The target is a YciI family protein from Mucilaginibacter.

Target sequence: MQYIVTGYDFTDEGAVQRRLNVRPHHLDFARATKAAGNLISAAAILNEEGNAVGSVMFLQFETEEELNAWKSAEPYVTQGVWETVDVKPARVADL

Starting nanobody, numbered sequentially rather than by an antibody scheme: EVQLVESGGGLVQAGGSLRLSCVASGINLGEYAVAWYRQPPGNERDWVATIIGGLLLYADSVKGRFTVSRDNAKNTLYLQMNSLEPEDTATYYCWDWESLIWGQGTLVTVSS

Here is the predicted structure of the unmutated complex.
Amino acid sequence: MQYIVTGYDFTDEGAVQRRLNVRPHHLDFARATKAAGNLISAAAILNEEGNAVGSVMFLQFETEEELNAWKSAEPYVTQGVWETVDVKPARVADL
Amino acid sequence: EVQLVESGGGLVQAGGSLRLSCVASGINLGEYAVAWYRQPPGNERDWVATIIGGLLLYADSVKGRFTVSRDNAKNTLYLQMNSLEPEDTATYYCWDWESLIWGQGTLVTVSS
């Protein structure tokens, strides 16, 4: 089953620096997820100034329970970068 | 004080097996992502395997040969390594994604 996971960053004064500090761990987690075959694609969501304000990730897992386990361990979740996380079931086009 | 201590490394012939352990102190290894990484001589650390609750993830290069497991009562992460190849030679590190702490590493040398 494929999913679109969208994380929306906090907007407090420290949020930008927190994303920068955690980003190396987020990327390493994403690289491991990709190497395992569970990450299809990812992007930062930018505002009009070109600054990251969120993230979108296209993921695949056998079950929603596996996705939820993965999500609970994501460094942007555990270290307070994403304020809210939206999950949508998806069918990623094979182009 | 938070510490992760790996053990079980050593010299083994190709085709052999080793079991690595990573014991945590000062924290619970937790119910979150706990992982093995390895650093071959002169190279960067590579991801090997992760356990997140009941979810098990493996790098393609080790699938079918390595098994990660956890004993929460002993606060210990294990890596069972079978059918070892010379390319598996590396220092093996455990990593806790919650506390963001590395272990000290244990050297595995696989001879042909």
């Amino acid at each position: 089953m494929q999913y679109i996971v969208t994380g929306y960053d906090f907007t407090d004064e420290g949020a930008v620096q927190r994303r920068l500090n955690v980003r190396p761990h987020h990327l390493d987690f994403a690289r491991a997820t990709k190497a395992a075959g569970n990450l299809i694609s990812a992007a930062a969501i930018l505002n009009e100034e070109g600054n990251a304000v969120g993230s979108v990730m296209f993921l695949q897992f056998e079950t929603e329970e596996e996705l939820n386990a993965w999500k609970s361990a994501e460094p942007y979740v555990t270290q307070g970068v994403w304020e809210t996380v939206d999950v949508k079931p998806a069918r990623v086009a094979d182009l | 004080e938070v510490q992760l201590v790996e053990s079980g490394g050593g010299l083994v012939q190709a085709g052999g097996s080793l079991r690595l352990s990573c014991v945590a102190s000062g924290i619970n290894l937790g119910e979150y992502a706990v992982a093995w990484y390895r650093q071959p001589p002169g190279n960067e650390r590579d991801w090997v395997a992760t356990i997140i609750g009941g979810l098990l993830l493996y790098a393609d290069s080790v699938k079918g040969r390595f098994t990660v497991s956890r004993d929460n009562a002993k606060n210990t992460l294990y890596l069972q390594m079978n059918s070892l190849e010379p390319e598996d030679t590396a220092t093996y590190y455990c990593w806790d994604w919650e506390s963001l702490i590395w272990g000290q590493g244990t050297l595995v040398t696989v001879s042909s």

All structures and binding outcomes described here come from computation, and none has been measured.

The first variant, L100F in CDR3 of the binder, is predicted to be advantageous. L100 contacts only target H25, whereas F100 keeps that contact and also reaches target P75 and Q79. The larger aromatic ring probably bridges a patch that leucine covers only in part. This variant becomes the running best.

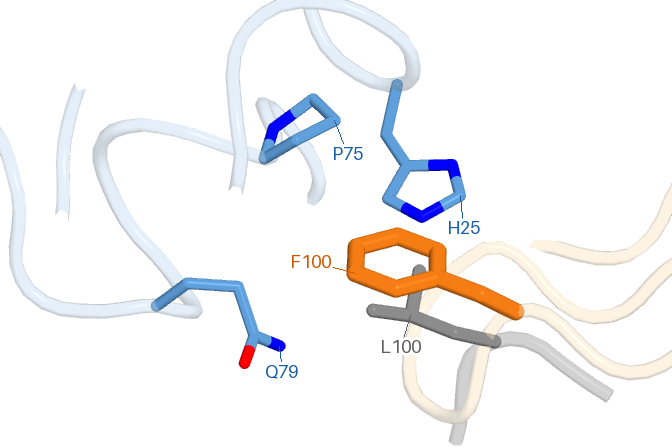
L100F beside target H25, P75 and Q79, with the old side chain in gray, the new one in orange and target residues in blue. Each close-up shows one of several predicted models, with close polar atoms joined by dashes; only those that persist from model to model count as bonds in the text.

With I52V and L55Q in CDR2, the modelled interaction gets much weaker. In the running best, I52 lies against target F29, A69 and A73, and L55 against target E66, A69 and W70. In the variant the binder shifts, leaving V52 on target A32 and A36 and Q55 on A36. Binder Y37 gains a hydrogen bond to target D28, but binder W47 and L57 lose packing. Both mutations reduce hydrophobic surface, a likely cause, although their effects cannot be separated.

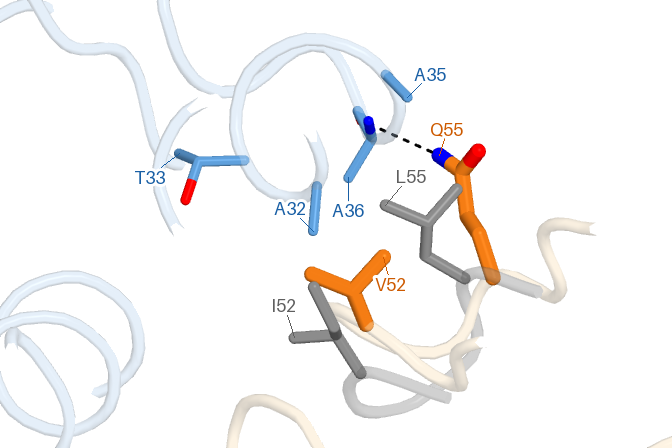
I52V and L55Q near target A32, T33, A35 and A36, with the old binder laid onto the new pose.

The combination of L55M, W95H, W97V and E98Q is predicted to destabilize the complex. M55 still packs against target E66 and W70, exchanging A69 for F61, and Q98 keeps the backbone hydrogen bond to target Q79. The clearer losses are at the former tryptophans: H95 no longer reaches target H25, and V97 retains target F29 but not D28. Removing these broad rings may account for the decline.

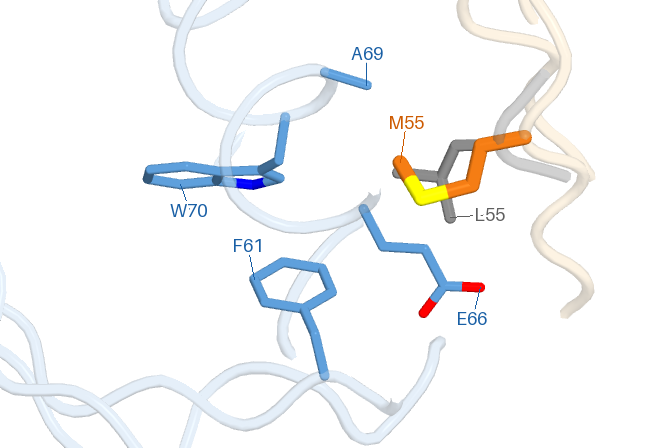
L55M among target F61, E66, A69 and W70.

For I52N, L55R, L57A and F100M together, the predicted effect is strongly negative. The variant cannot be placed reliably on the target, so its contacts are unknown. It puts polar or charged groups at binder positions 52 and 55, shortens the side chain that rests on target A36, and removes the ring beside target H25. Too little hydrophobic surface may remain to define a binding mode.

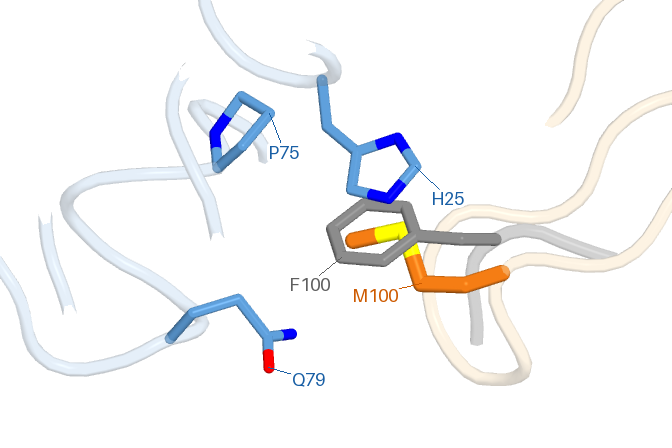
F100M near target H25, P75 and Q79, with the variant laid onto the earlier design's pose.

When G54V and S99N are introduced, predicted affinity increases. G54 has no stable contact with the target, while V54 packs against target E65 and E66, presumably using the nonpolar parts of these glutamates. Binder position 99 makes no lasting contact in either form. The structure thus points to valine, although the pair does not isolate it. Both mutations enter the running best.

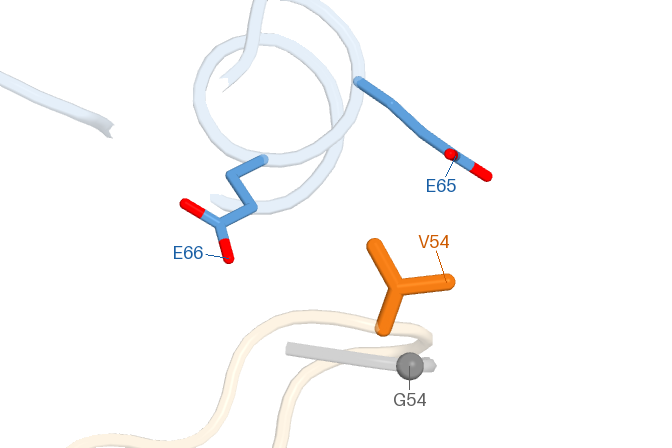
G54V beside target E65 and E66.

V54Y with F100M is predicted to be highly damaging. Y54 loses the packing on target E65 and E66, and M100 keeps target H25 and Q79 but misses P75. Binder L55 also loses target F61. Tyrosine may be too bulky to sit where valine does, and the flexible methionine seems an incomplete substitute for a flat ring.

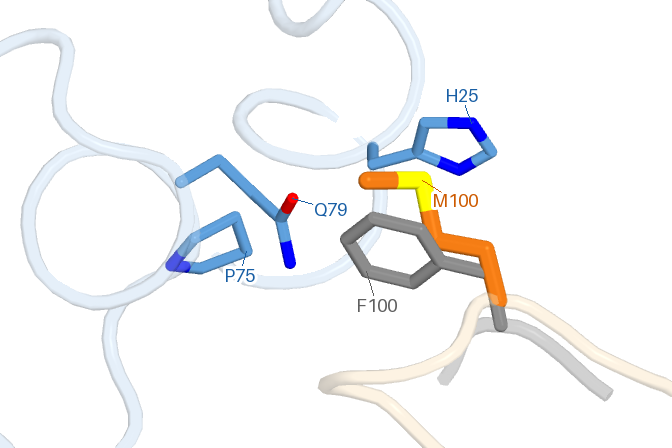
F100M with target H25, P75 and Q79.

The single mutation L57H makes the modelled interaction much weaker. L57 rests on target A36, whereas H57 meets target A35 in a shifted pose. Binder V54 leaves target E65 and E66, and binder I52 leaves target A73. New contacts from binder Y32 and W97 evidently do not compensate. A polar ring appears to fit poorly at this site, with effects that spread across CDR2.

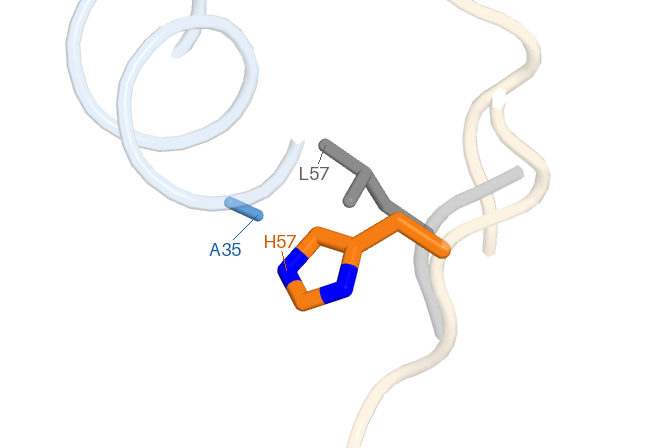
L57H beside target A35, with the old binder laid onto the new pose.

Pairing V54H with F100L decreases predicted affinity. Like tyrosine, H54 fails to keep the contacts with target E65 and E66, and binder L55 again loses target F61. L100 touches target H25 and Q79 but not P75. Either mutation could contribute, as each gives up packing present in the running best.

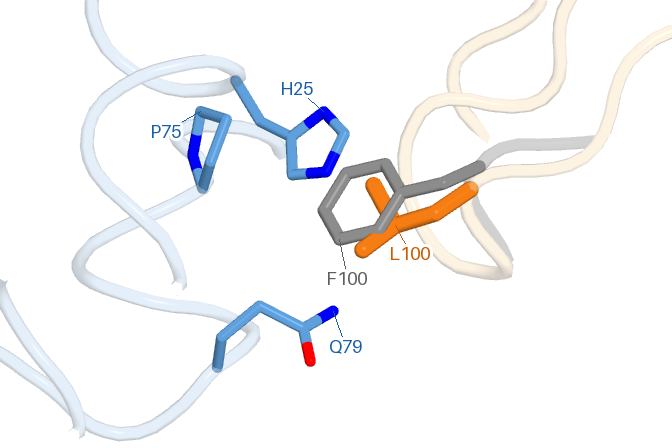
F100L beside target H25, P75 and Q79.

L55P and E98D are predicted to destabilize the complex severely. P55 contacts target E66 and A69 but loses the aromatic residues F61 and W70, while binder I52 trades target A73 for W70. D98 only grazes target T78 and Q79, without the earlier backbone hydrogen bond. Proline has less reach than leucine and may also distort the loop, but its share of the effect is uncertain.

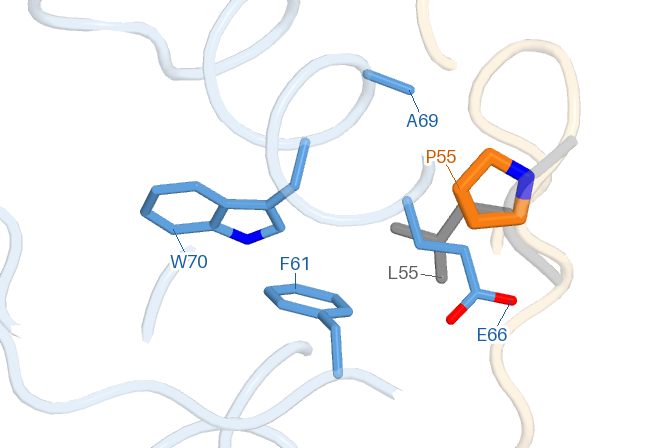
L55P among target F61, E66, A69 and W70.

A33F in CDR1 has a strongly negative predicted effect. A33 scarcely reaches target A73, whereas F33 packs against both S72 and A73 of the target. The contacts do not explain the result. One possibility is that the ring crowds a space suited to a small side chain.

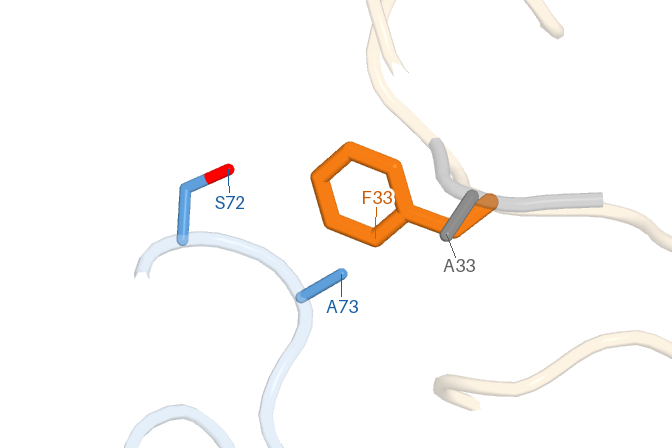
A33F beside target S72 and A73.

The variant carrying L57I and E98R is predicted to be tolerated, with essentially no change. I57 preserves the contact with target A36, as might be expected from a similar aliphatic residue. R98 adds packing on target T78 and keeps the backbone hydrogen bond to target Q79, which need not depend on side-chain charge. Neither mutation is carried forward.

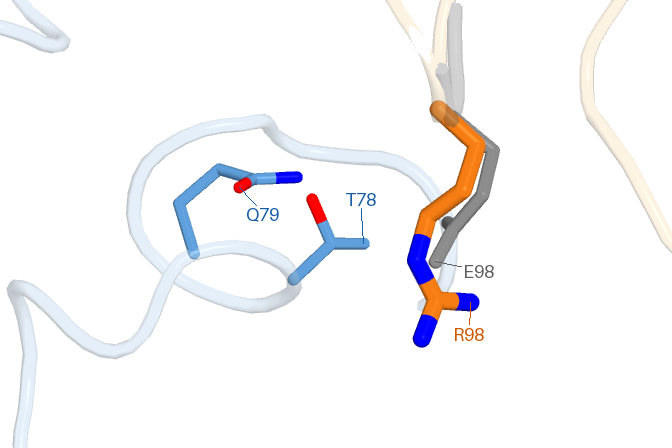
E98R beside target T78 and Q79.

With I52V, V54R, L55V and L57E, predicted affinity decreases sharply. No dependable pose emerges, so new contacts cannot be assigned. The mutations shorten the side chains that meet target F29, F61 and W70 and put charges at two other packing positions. Any attraction between R54 and target E65 or E66 is apparently insufficient to offset this.

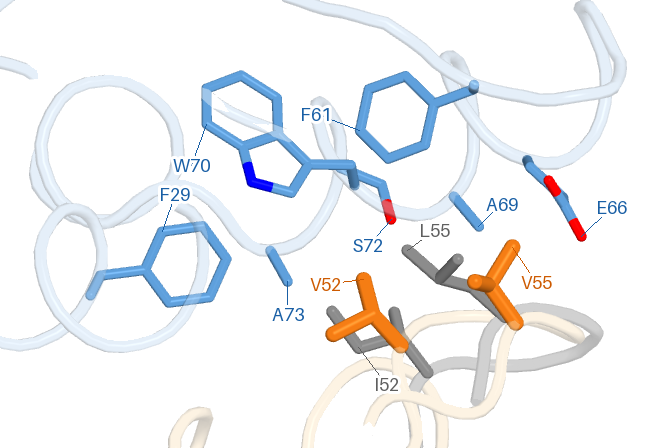
I52V and L55V near target F29, F61, E66, A69, W70, S72 and A73, with the variant laid onto the earlier design's pose.

F100L alone weakens the modelled interaction. L100 retains target H25 and gives up P75 and Q79. This reverses the first mutation in a newer background and supports the inference that the phenylalanine ring is useful because it spans the whole patch.

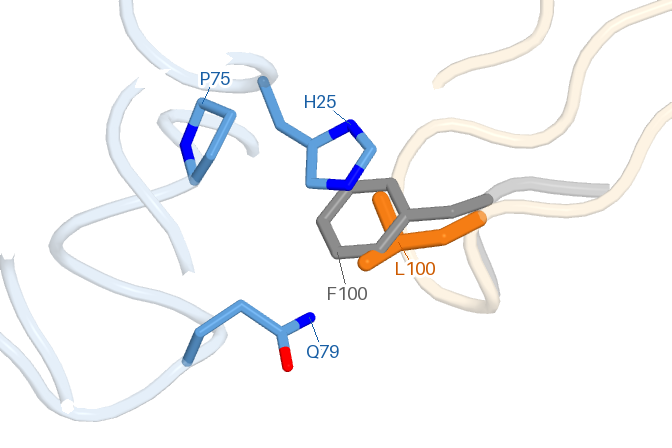
F100L with target H25, P75 and Q79.

Combining V54G with F100L is predicted to be damaging. G54 has no side chain to lay against target E65 and E66, and L100 reaches target H25 and Q79 but not P75. Binder W97 picks up target P75, apparently without making up the loss. Only S99N distinguishes this variant from the start, so that mutation alone does not reproduce the running best.

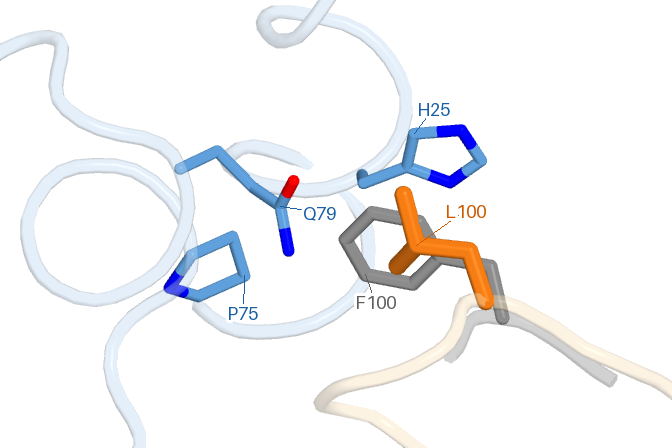
F100L near target H25, P75 and Q79.

The predicted effect of L57F with F100I is strongly negative. F57 contacts target F61 in place of A36, while binder I52 loses target F29 and binder V54 loses target E65 and E66. I100 keeps only target H25. As with histidine, a ring at position 57 may displace the rest of CDR2, although the change at position 100 probably contributes too.

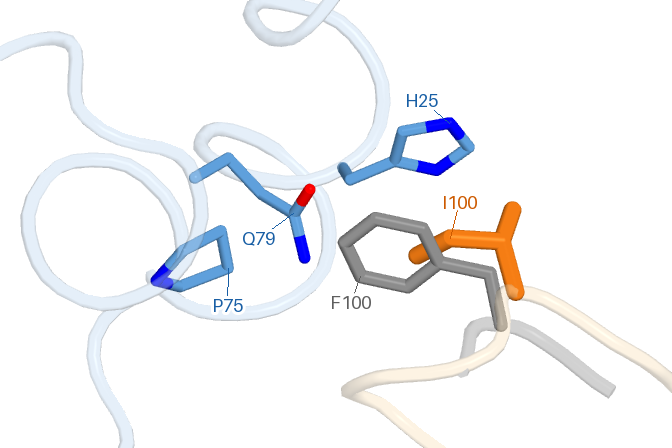
F100I beside target H25, P75 and Q79.

Together, L29V, E31D, L57M and E98N are predicted to stabilize the complex. Binder positions 29 and 31 have no persistent target contact before or after, and M57 sits on target A36 as leucine does. N98 only brushes target T78 and Q79, losing the backbone hydrogen bond, and binder W95 loses target H25. These contacts do not account for the gain, and no single mutation can be credited. All four are carried into the running best.

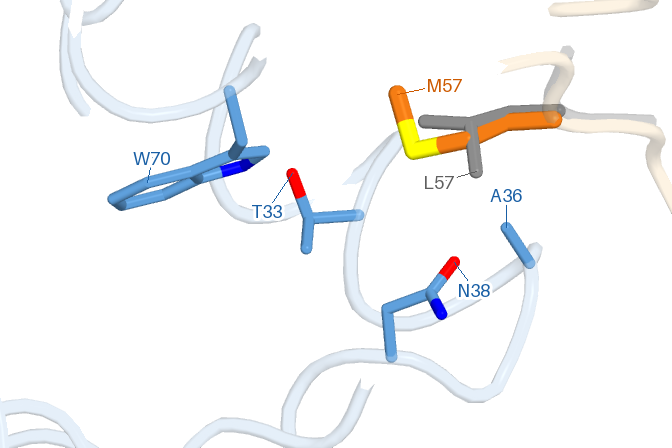
L57M among target T33, A36, N38 and W70.

This variant is the best overall, with a modelled interaction much stronger than that of the starting design and a confidently predicted interface. It carries L29V, E31D, G54V, L57M, E98N, S99N and L100F.

Final sequence: EVQLVESGGGLVQAGGSLRLSCVASGINVGDYAVAWYRQPPGNERDWVATIIGVLLMYADSVKGRFTVSRDNAKNTLYLQMNSLEPEDTATYYCWDWNNFIWGQGTLVTVSS

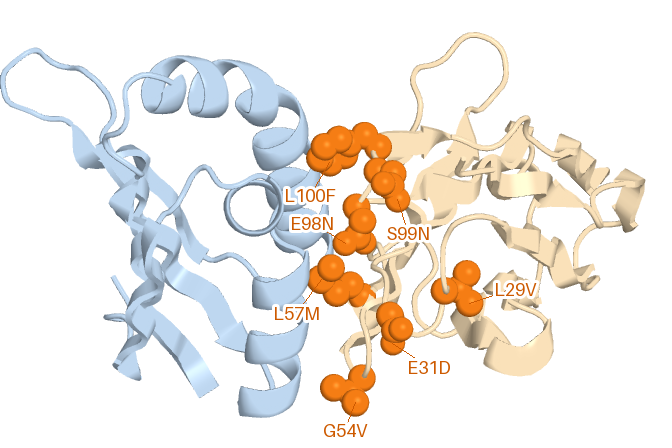
The final complex, with the target in pale blue, the binder in pale orange and side chains that differ from the start as orange spheres.

The predictions favor a binder that presents closely fitted hydrophobic side chains to a largely helical face of the target. In CDR2, the preferred residues are I52 against target F29, A69 and A73, a compact V54 against target E65 and E66, and L55 against target F61, E66 and W70. Binder position 57 suits a nonpolar, nonaromatic residue on target A36, such as methionine, leucine or isoleucine. In CDR3, aromatic rings are favored, with W97 on target D28 and F29 and, most clearly, F100 across target H25, P75 and Q79. The framework adds W47 on target A32, A35 and A36, and a hydrogen bond from K63 to the backbone of target A36. Binder position 98 is more permissive, appearing as glutamate, arginine or asparagine in designs that fare well.

Single mutations indicate that phenylalanine at binder position 33, histidine at 57 and leucine at 100 are disfavored. Combined mutations suggest, less directly, avoiding rings at 54, phenylalanine at 57, shorter or polar residues at 52 and 55, and replacement of the CDR3 tryptophans W95 and W97.